# Fitting a minibinder to a lysine-studded helix

A lysine stands in the middle of this binding site, its charged tip interrupting a stripe of leucines and isoleucines along a helix. The helix belongs to a type I restriction modification DNA specificity domain-containing protein from Candidatus Moranbacteria, and the sequence used may be just one domain of it. All structures and outcomes here were computed, not measured, and real binding may differ.

Target: MEAKKDLKDIAEVIAGYSFRTALQGKEDASLFVLQAKNILDGSIVDENNLDGIDFENYRSKAVVKKGDVVISSRGSFRAGSVSLESKNIIAASSVYILRLKKETVRPEYLAIYLNSIEGQKQLIECATGAAIKAIRKNDLENISVAMPSAETQEKIIRLYHTSKKLQKALIKKTNLINNINEVVINKLLNN

Starting binder: GFNYKKMLKDLKEVIKLQKKYYKLALDLVKDDPERYRIVRDEYKEEIKDTEKIYKTIKKLYKAEQ

The two are predicted to dock like this:
């Protein structure tokens, strides 16, 4: 039986920044905003396609750091780990930042766990709202996280990332079969 | 036209990733004989399927040279 801990015991939950006005994209920006749409399938953040903004609050707690995990505060509750250090990134209110307190948990593992069937079940069960489900900070803090050994976390991370690469390769395999079928069928129909 | 060299290269990559994925999966279930058998049998079938397609494309490539 795997040991479990509440999320608040392994990470600080930080609410994203609430902008007072609609965000306007800026092409030559020094600050970037991370929104729920930037959390990709595969438990990673799309750090290369963030919207630039003209904003000066560099001291907000919602400034994202390398090794943070981010999770959507509403909708699908998708989680992703953050690996970049080279940009000034602030999280919008559509996401929570999960800042790890201890080195006994890998950010990549935490993101994978939260995206798992068990993680999503817990998130959905405590979410509120009829049309768009949302999760409160206090409810998120009480999510139960399985805490396997560092060795097991590493094995899970490797398995997960390898499976994602394999899924992409299998799509290519399927397309190759379809191409062969089309060539053969076309030859038969044109004779 | 078909780029047969690329098709064969892509299928070699599928086989490489299948082996890597299933090796990791088998290690994770090595202490559960029933789960180990299921994963091993799935691995065998998936590799065989990909190798069959590889051989088919290789024959088509040879026939067009």
């Amino acid at each position: 039986m795997e040991a479990k801990k509440d999320l608040k015991d392994i990470a600080e939950v930080i609410a994203g920044y609430s902008f007072r006005t609609a965000l306007q994209g800026k092409e030559d920006a020094s600050l970037f905003v991370l929104q729920a749409k930037n959390i990709l399938d595969g438990s990673i953040v799309d750090e290369n396609n963030l919207d630039g903004i003209d904003f000066e609050n560099y001291r907000s707690k919602a400034v994202v750091k390398k090794g943070d995990v981010v999770i959507s505060s509403r909708g699908s509750f998708r989680a992703g780990s953050v690996s970049l250090e080279s940009k000034n990134i602030i999280a919008a209110s559509s996401v929570y930042i999960l800042r790890l307190k201890k080195e006994t948990v890998r950010p990549e593992y935490l993101a994978i766990y939260l995206n798992s069937i068990e993680g999503q079940k817990q998130l959905i069960e405590c979410a509120t709202g009829a049309a768009i489900k949302a999760i409160r900070k206090n409810d998120l803090e009480n999510i139960s996280v399985a805490m396997p050994s560092a060795e097991t976390q590493e094995k899970i991370i490797r398995l997960y990332h390898t499976s994602k690469k394999l899924q992409k390769a299998l799509i290519k395999k399927t397309n190759l079969i379809n191409n062969i079928n089309e060539v053969v069928i076309n030859k038969l129909l044109n004779n | 036209g078909f780029n047969y060299k690329k098709m064969l290269k892509d299928l070699k990559e599928v086989i490489k990733l299948q082996k890597k994925y299933y090796k990791l999966a088998l290690d994770l279930v090595k202490d559960d004989p029933e789960r180990y058998r299921i994963v091993r049998d799935e691995y065998k079938e998936e590799i065989k399927d990909t190798e069959k397609i590889y051989k088919t494309i290789k024959k088509l490539y040879k026939a067009e040279q």

The central lysine was the target's K173. The site ran from K155 to V183, so residues numbered in that range belong to the target, and those up to 65 belong to the binder. The binder's first helix lay along most of the site, while its second met K173 and the hydrophobic residues beyond. Each trial was compared with the parent, the best design up to that point.

## Along the first helix

Trial 1 combined M7L, K20A and L28F. The binder's M7 had rested on the target's L176, K20 on T162, and L28 on K155 and L159. Predicted affinity fell sharply. The variant had no reliable placement on the target, so its contacts could not be read. A bulky ring at 28 or the loss of the long chain at 20 may have hurt, but the edits could not be separated.

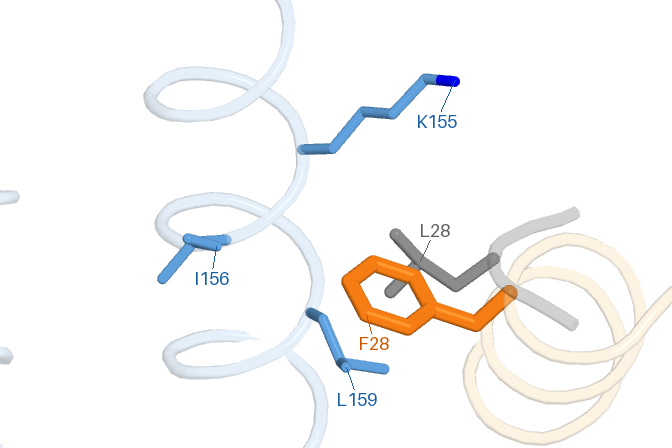
L28F beside the target's K155, I156 and L159, with the old side chain gray, the new one orange and target residues blue. Throughout, dashed lines are the polar contacts of just the one model drawn; a bond that most other predictions lack is treated as absent in the text.

Trial 2 made the single edit L24F, replacing a leucine that lay against the target's R158 and L159. The predicted effect was negative, and the binding arrangement became uncertain. Both side chains are hydrophobic, so shape was the likelier problem: a flat, rigid ring may not fit where a compact leucine did.

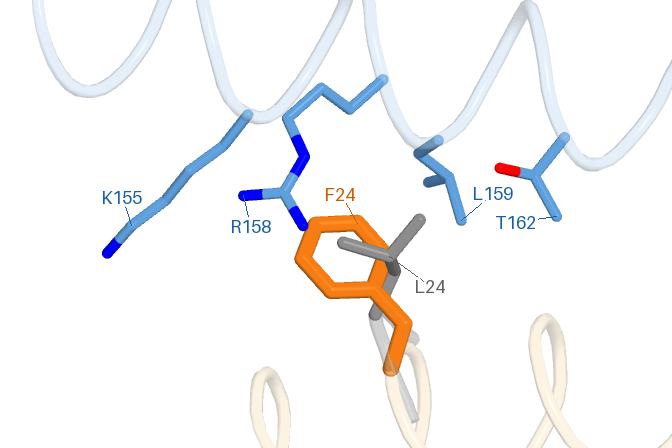
L24F with the target's K155, R158, L159 and T162.

Trial 3 brought together D10Y, K20E and L24E. D10 had only grazed the target's K172, while K20 met T162 and L24 met R158 and L159. This was a much poorer predicted binder, with no dependable docking. Glutamates might seem suited to such a basic surface, but one at 24 would put a charge against the nonpolar L159. That is a plausible cost, though the other edits may have contributed.

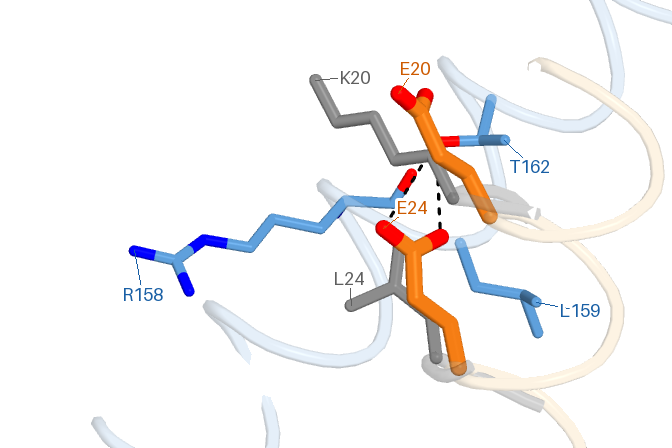
L24E and K20E near the target's R158, L159 and T162.

In trial 4, Y21W enlarged a ring that had sat against the target's L159, S163 and L166. Computed binding went down, and the binder's position was left in doubt. Tryptophan's fused rings may have been too broad for the space around the small serine between those leucines.

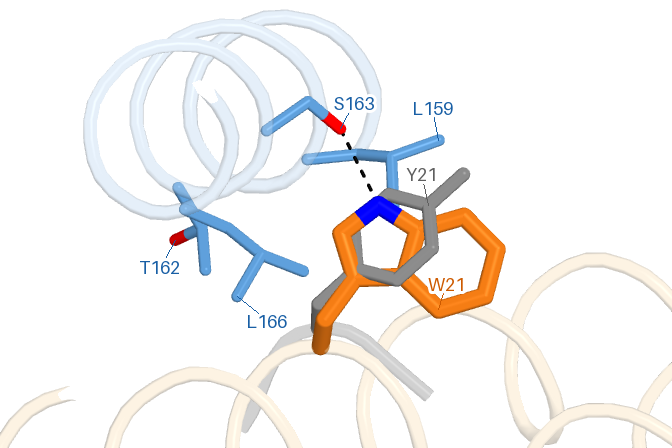
Y21W with the target's L159, T162, S163 and L166.

Trial 5 introduced M7I, Q18V and L60V. M7 had contacted the target's L176 and Q18 its L166, while L60, on the second helix, only brushed I180. Predicted affinity fell, and no trustworthy complex emerged. All the new residues branch at the beta carbon, which helices tend to disfavor, so the combination may have strained the binder itself.

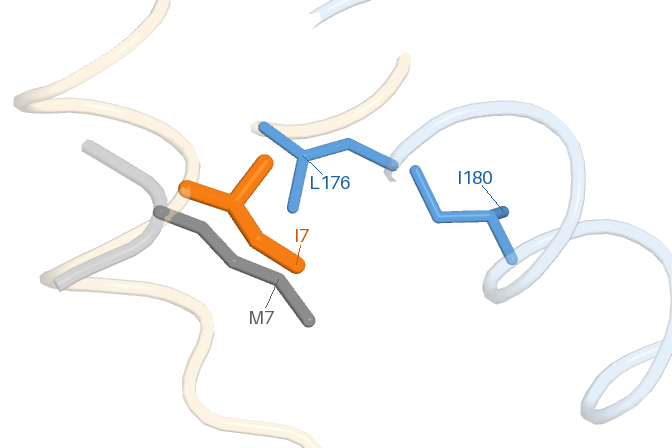
M7I near the target's L176 and I180.

## Around the central lysine

Trial 6 reversed a charge with D49K. On the binder's second helix, D49 had formed a salt bridge with the target's K173. The variant was a poorer predicted binder. K49 made no lasting contact with the target, which suggests that the loss came from giving up the salt bridge, perhaps compounded by repulsion between the lysines.

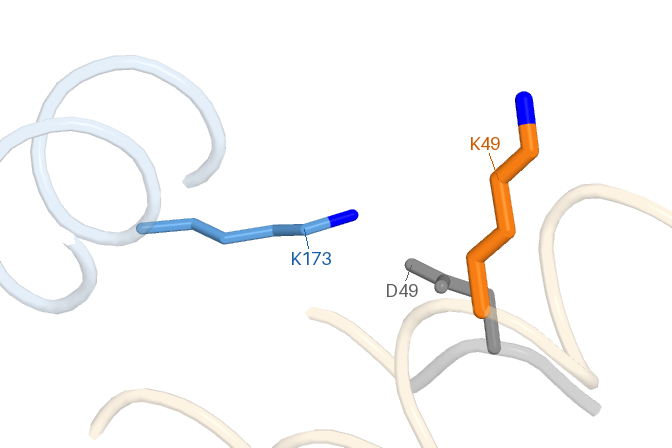
D49K and the target's K173.

Trial 7 tested I53L, one helical turn farther on, where the isoleucine had leaned on the target's K173 and I177. Predicted affinity rose, and this design became the parent. L53 kept those partners and also reached L176 and I180. Leucine has the same atoms as isoleucine but branches farther from the backbone, which probably let it settle better into the hydrophobic stripe. It also favors helices more.

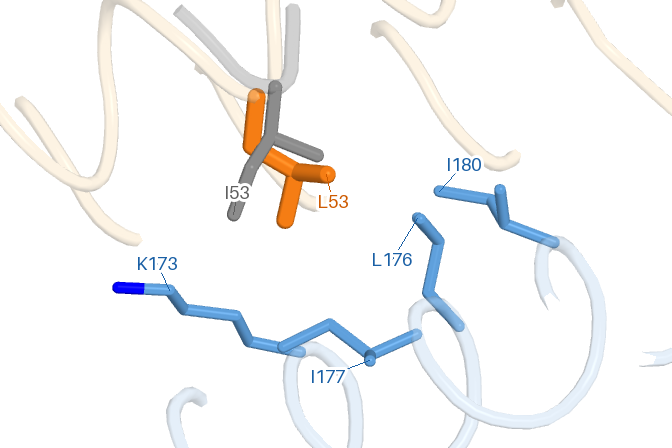
I53L among the target's K173, L176, I177 and I180.

## The middle of the stripe and its flanks

Trial 8 made Q18H alone, at a glutamine that lay against the target's L166. The predicted effect was strongly negative, with no convincing bound position. Glutamine can lay its flexible carbon chain on a leucine while turning its polar end away, and a stiff, polar histidine ring may have been unable to do the same.

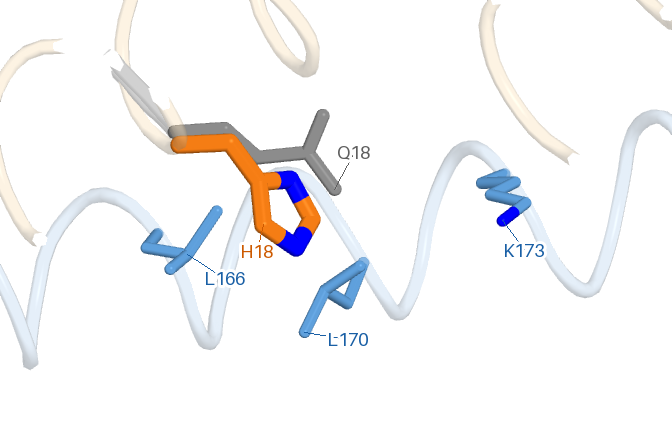
Q18H with the target's L166, L170 and K173.

Trial 9 paired Q18H with F2I and R35M. Besides Q18's contact with L166, the binder's F2, in the N-terminal loop, had covered the target's N179 and V183; R35 had no regular partner on the target. Computed binding went down steeply, and the placement was again unreliable. Q18H alone had caused a large drop, so this said little about its companions.

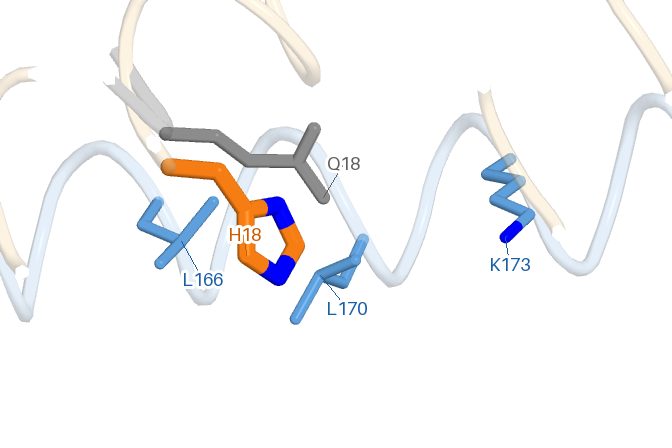
Q18H, here part of a combination, near the target's L166, L170 and K173.

Trial 10 combined Q18M, Y21L and D49W. Q18 and Y21 had shared the target's L166, Y21 also met L159 and S163, and D49 paired with K173. The result was a far poorer predicted binder whose docking was unresolved. Although every edit added hydrophobic character, together they removed an aromatic ring and a salt bridge, and either loss could have mattered.

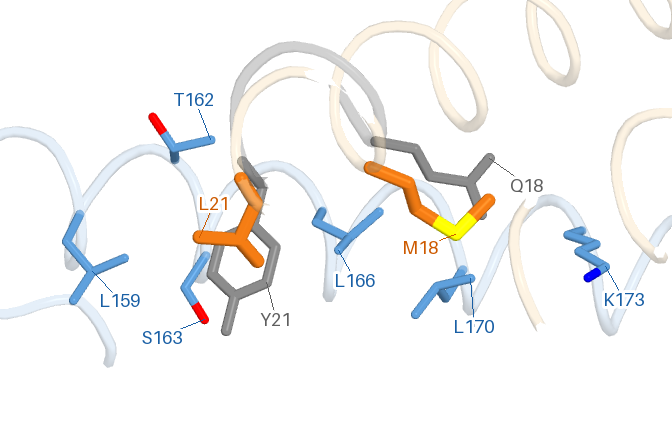
Y21L and Q18M along the target's L159, T162, S163, L166, L170 and K173.

Trial 11 made V14I, D27Y and T50V. V14 had nestled against the target's A169 and K173, D27 had formed a salt bridge with K155, and T50 had hydrogen-bonded to K173. Predicted affinity fell a long way, leaving no credible arrangement to inspect. Tyrosine lacks aspartate's charge and valine lacks threonine's hydroxyl, so both target lysines stood to lose a polar partner. The larger residue at 14 may also have crowded the interface.

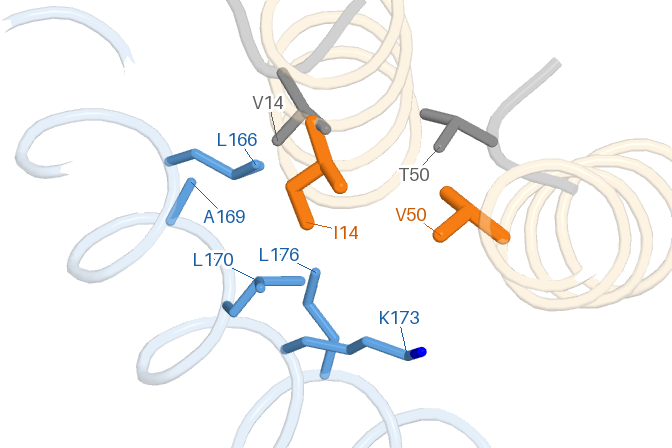
V14I and T50V near the target's L166, A169, L170, K173 and L176.

Trial 12 isolated Y21M, exchanging the ring on the target's L159, S163 and L166 for a flexible chain. Computed binding went down markedly, and the binder found no well-defined seat. Considered alongside Y21W, this suggested that the patch needed a flat ring of about tyrosine's size.

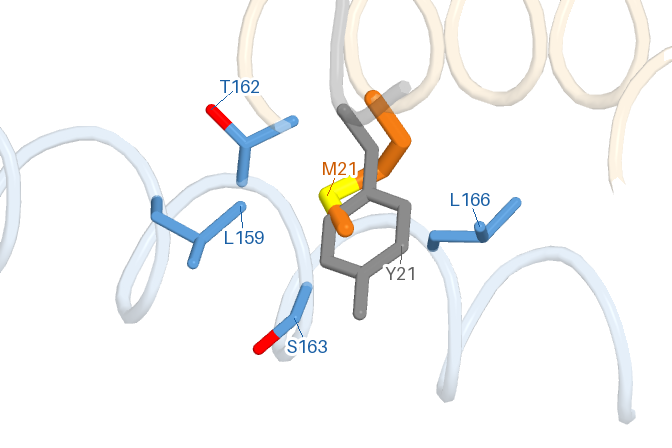
Y21M with the target's L159, T162, S163 and L166.

Trial 13 joined Y21W, D27S and L53G. These replaced the tyrosine on L159, S163 and L166, the aspartate paired with K155, and the leucine on K173, L176, I177 and I180. The predicted effect was severely negative, and the modelled complex could not be trusted. Y21W had already been unfavorable alone. Losing a salt bridge and putting glycine in a helix probably added to the damage.

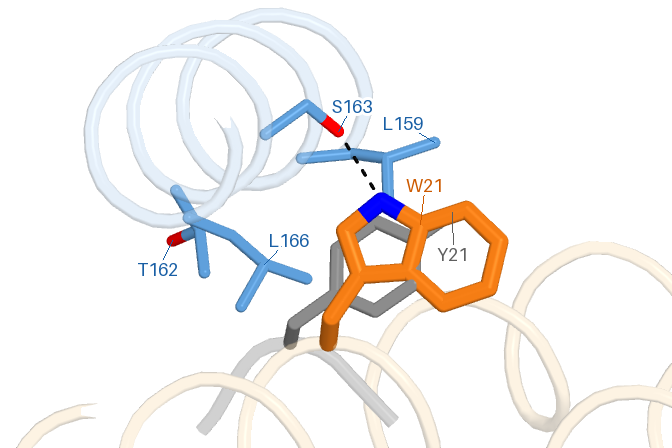
Y21W, here part of a combination, near the target's L159, T162, S163 and L166.

## The L176 to V183 patch and the ring at 21

Trial 14 comprised F2I, Q18V and I57W. F2 had touched the target's N179 and V183, Q18 its L166, and I57 its L176 and I180. Predicted affinity fell. I2 retained only V183, V18 still met L166, and W57 spread across L176, N179, I180 and V183. The binder's E46 also gained a salt bridge with K173. These contacts did not explain the decline, and a wider footprint at 57 did not guarantee a better design.

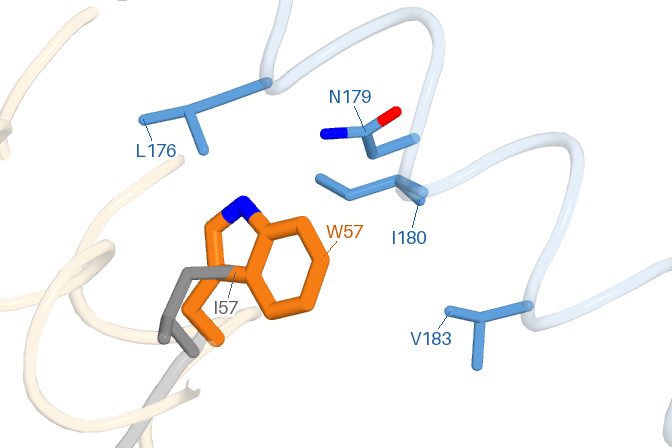
I57W against the target's L176, N179, I180 and V183.

Trial 15 made M7A, Y21F and R40M. M7 had lain on the target's L176 and Y21 on L159, S163 and L166, while R40 had no consistent target contact. Computed binding went up, and all three edits passed into the new parent. A7 and F21 kept their predecessors' partners, M40 stayed off the interface, and the binder's F2 now reached L176. Phenylalanine preserved the ring without a hydroxyl that may have been awkward to bury, and alanine may have made room for F2. No edit could be credited individually.

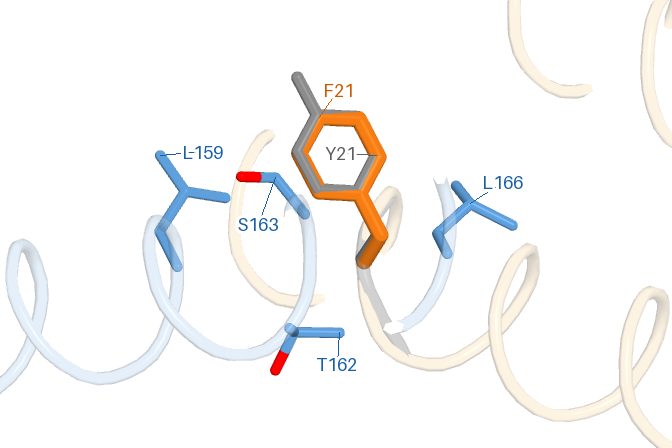
Y21F with the target's L159, T162, S163 and L166.

Trial 16 combined F2I, K52D and I57V. In the parent, F2 touched the target's L176, N179 and V183, I57 touched I180, and K52 had no stable contact. The variant was a better predicted binder, and its edits were kept. I2 sat on I180 and V183, V57 only skimmed L176 and I180, and the binder's L60 now rested on I180. Smaller side chains may have let this end repack. D52 made no steady contact, but it may have eased long-range repulsion from the basic site. F2I had also appeared in two unfavorable combinations, so its own effect remained unclear.

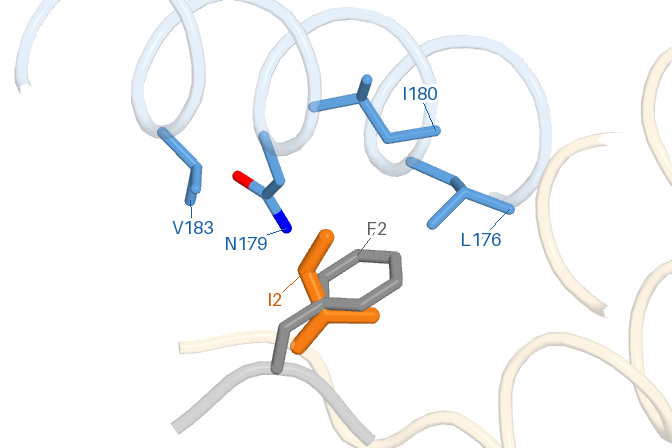
F2I near the target's L176, N179, I180 and V183.

## What this target wants from a binder

The design from trial 16 was the best overall and a far better predicted binder than the start, with a confidently modelled interface. It carried F2I, M7A, Y21F, R40M, K52D, I53L and I57V.

Final binder: GINYKKALKDLKEVIKLQKKFYKLALDLVKDDPERYRIVMDEYKEEIKDTEDLYKTVKKLYKAEQ

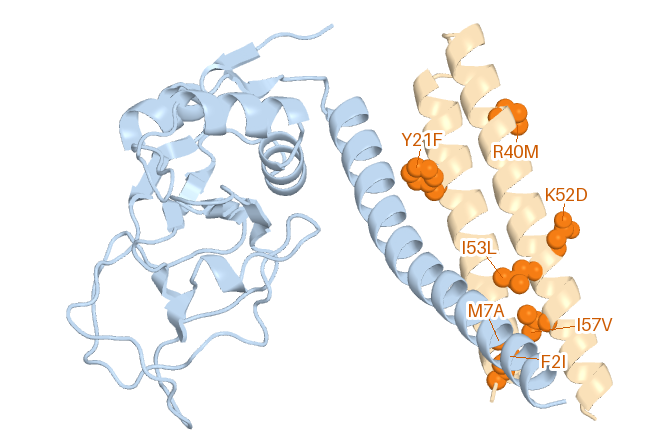
The whole final complex, with the target pale blue, the binder pale orange and side chains that differ from the start as orange spheres.

The predictions favored a closely fitted hydrophobic face. At binder position 21, that meant a single aromatic ring against the target's L159, S163 and L166, with phenylalanine in the best design. Leucine was preferred to phenylalanine at 24 and to isoleucine at 53, and glutamine to histidine at 18. The binder's L11, V14, L17 and L28 completed the face, though none was tested alone. Around the target's L176, I180 and V183, the favored combination was modest in size and aliphatic: I2, A7, V57 and L60.

The predictions also favored keeping polar partners for the target's lysines: D49 and T50 for K173, and D27 for K155. The evidence was most direct for D49, since the others changed only in combinations. The changes to avoid were a positive charge at 49, tryptophan or methionine at 21, and rings at 18 or 24. Across these models, shape and well-placed charge appeared to matter more than added hydrophobic bulk.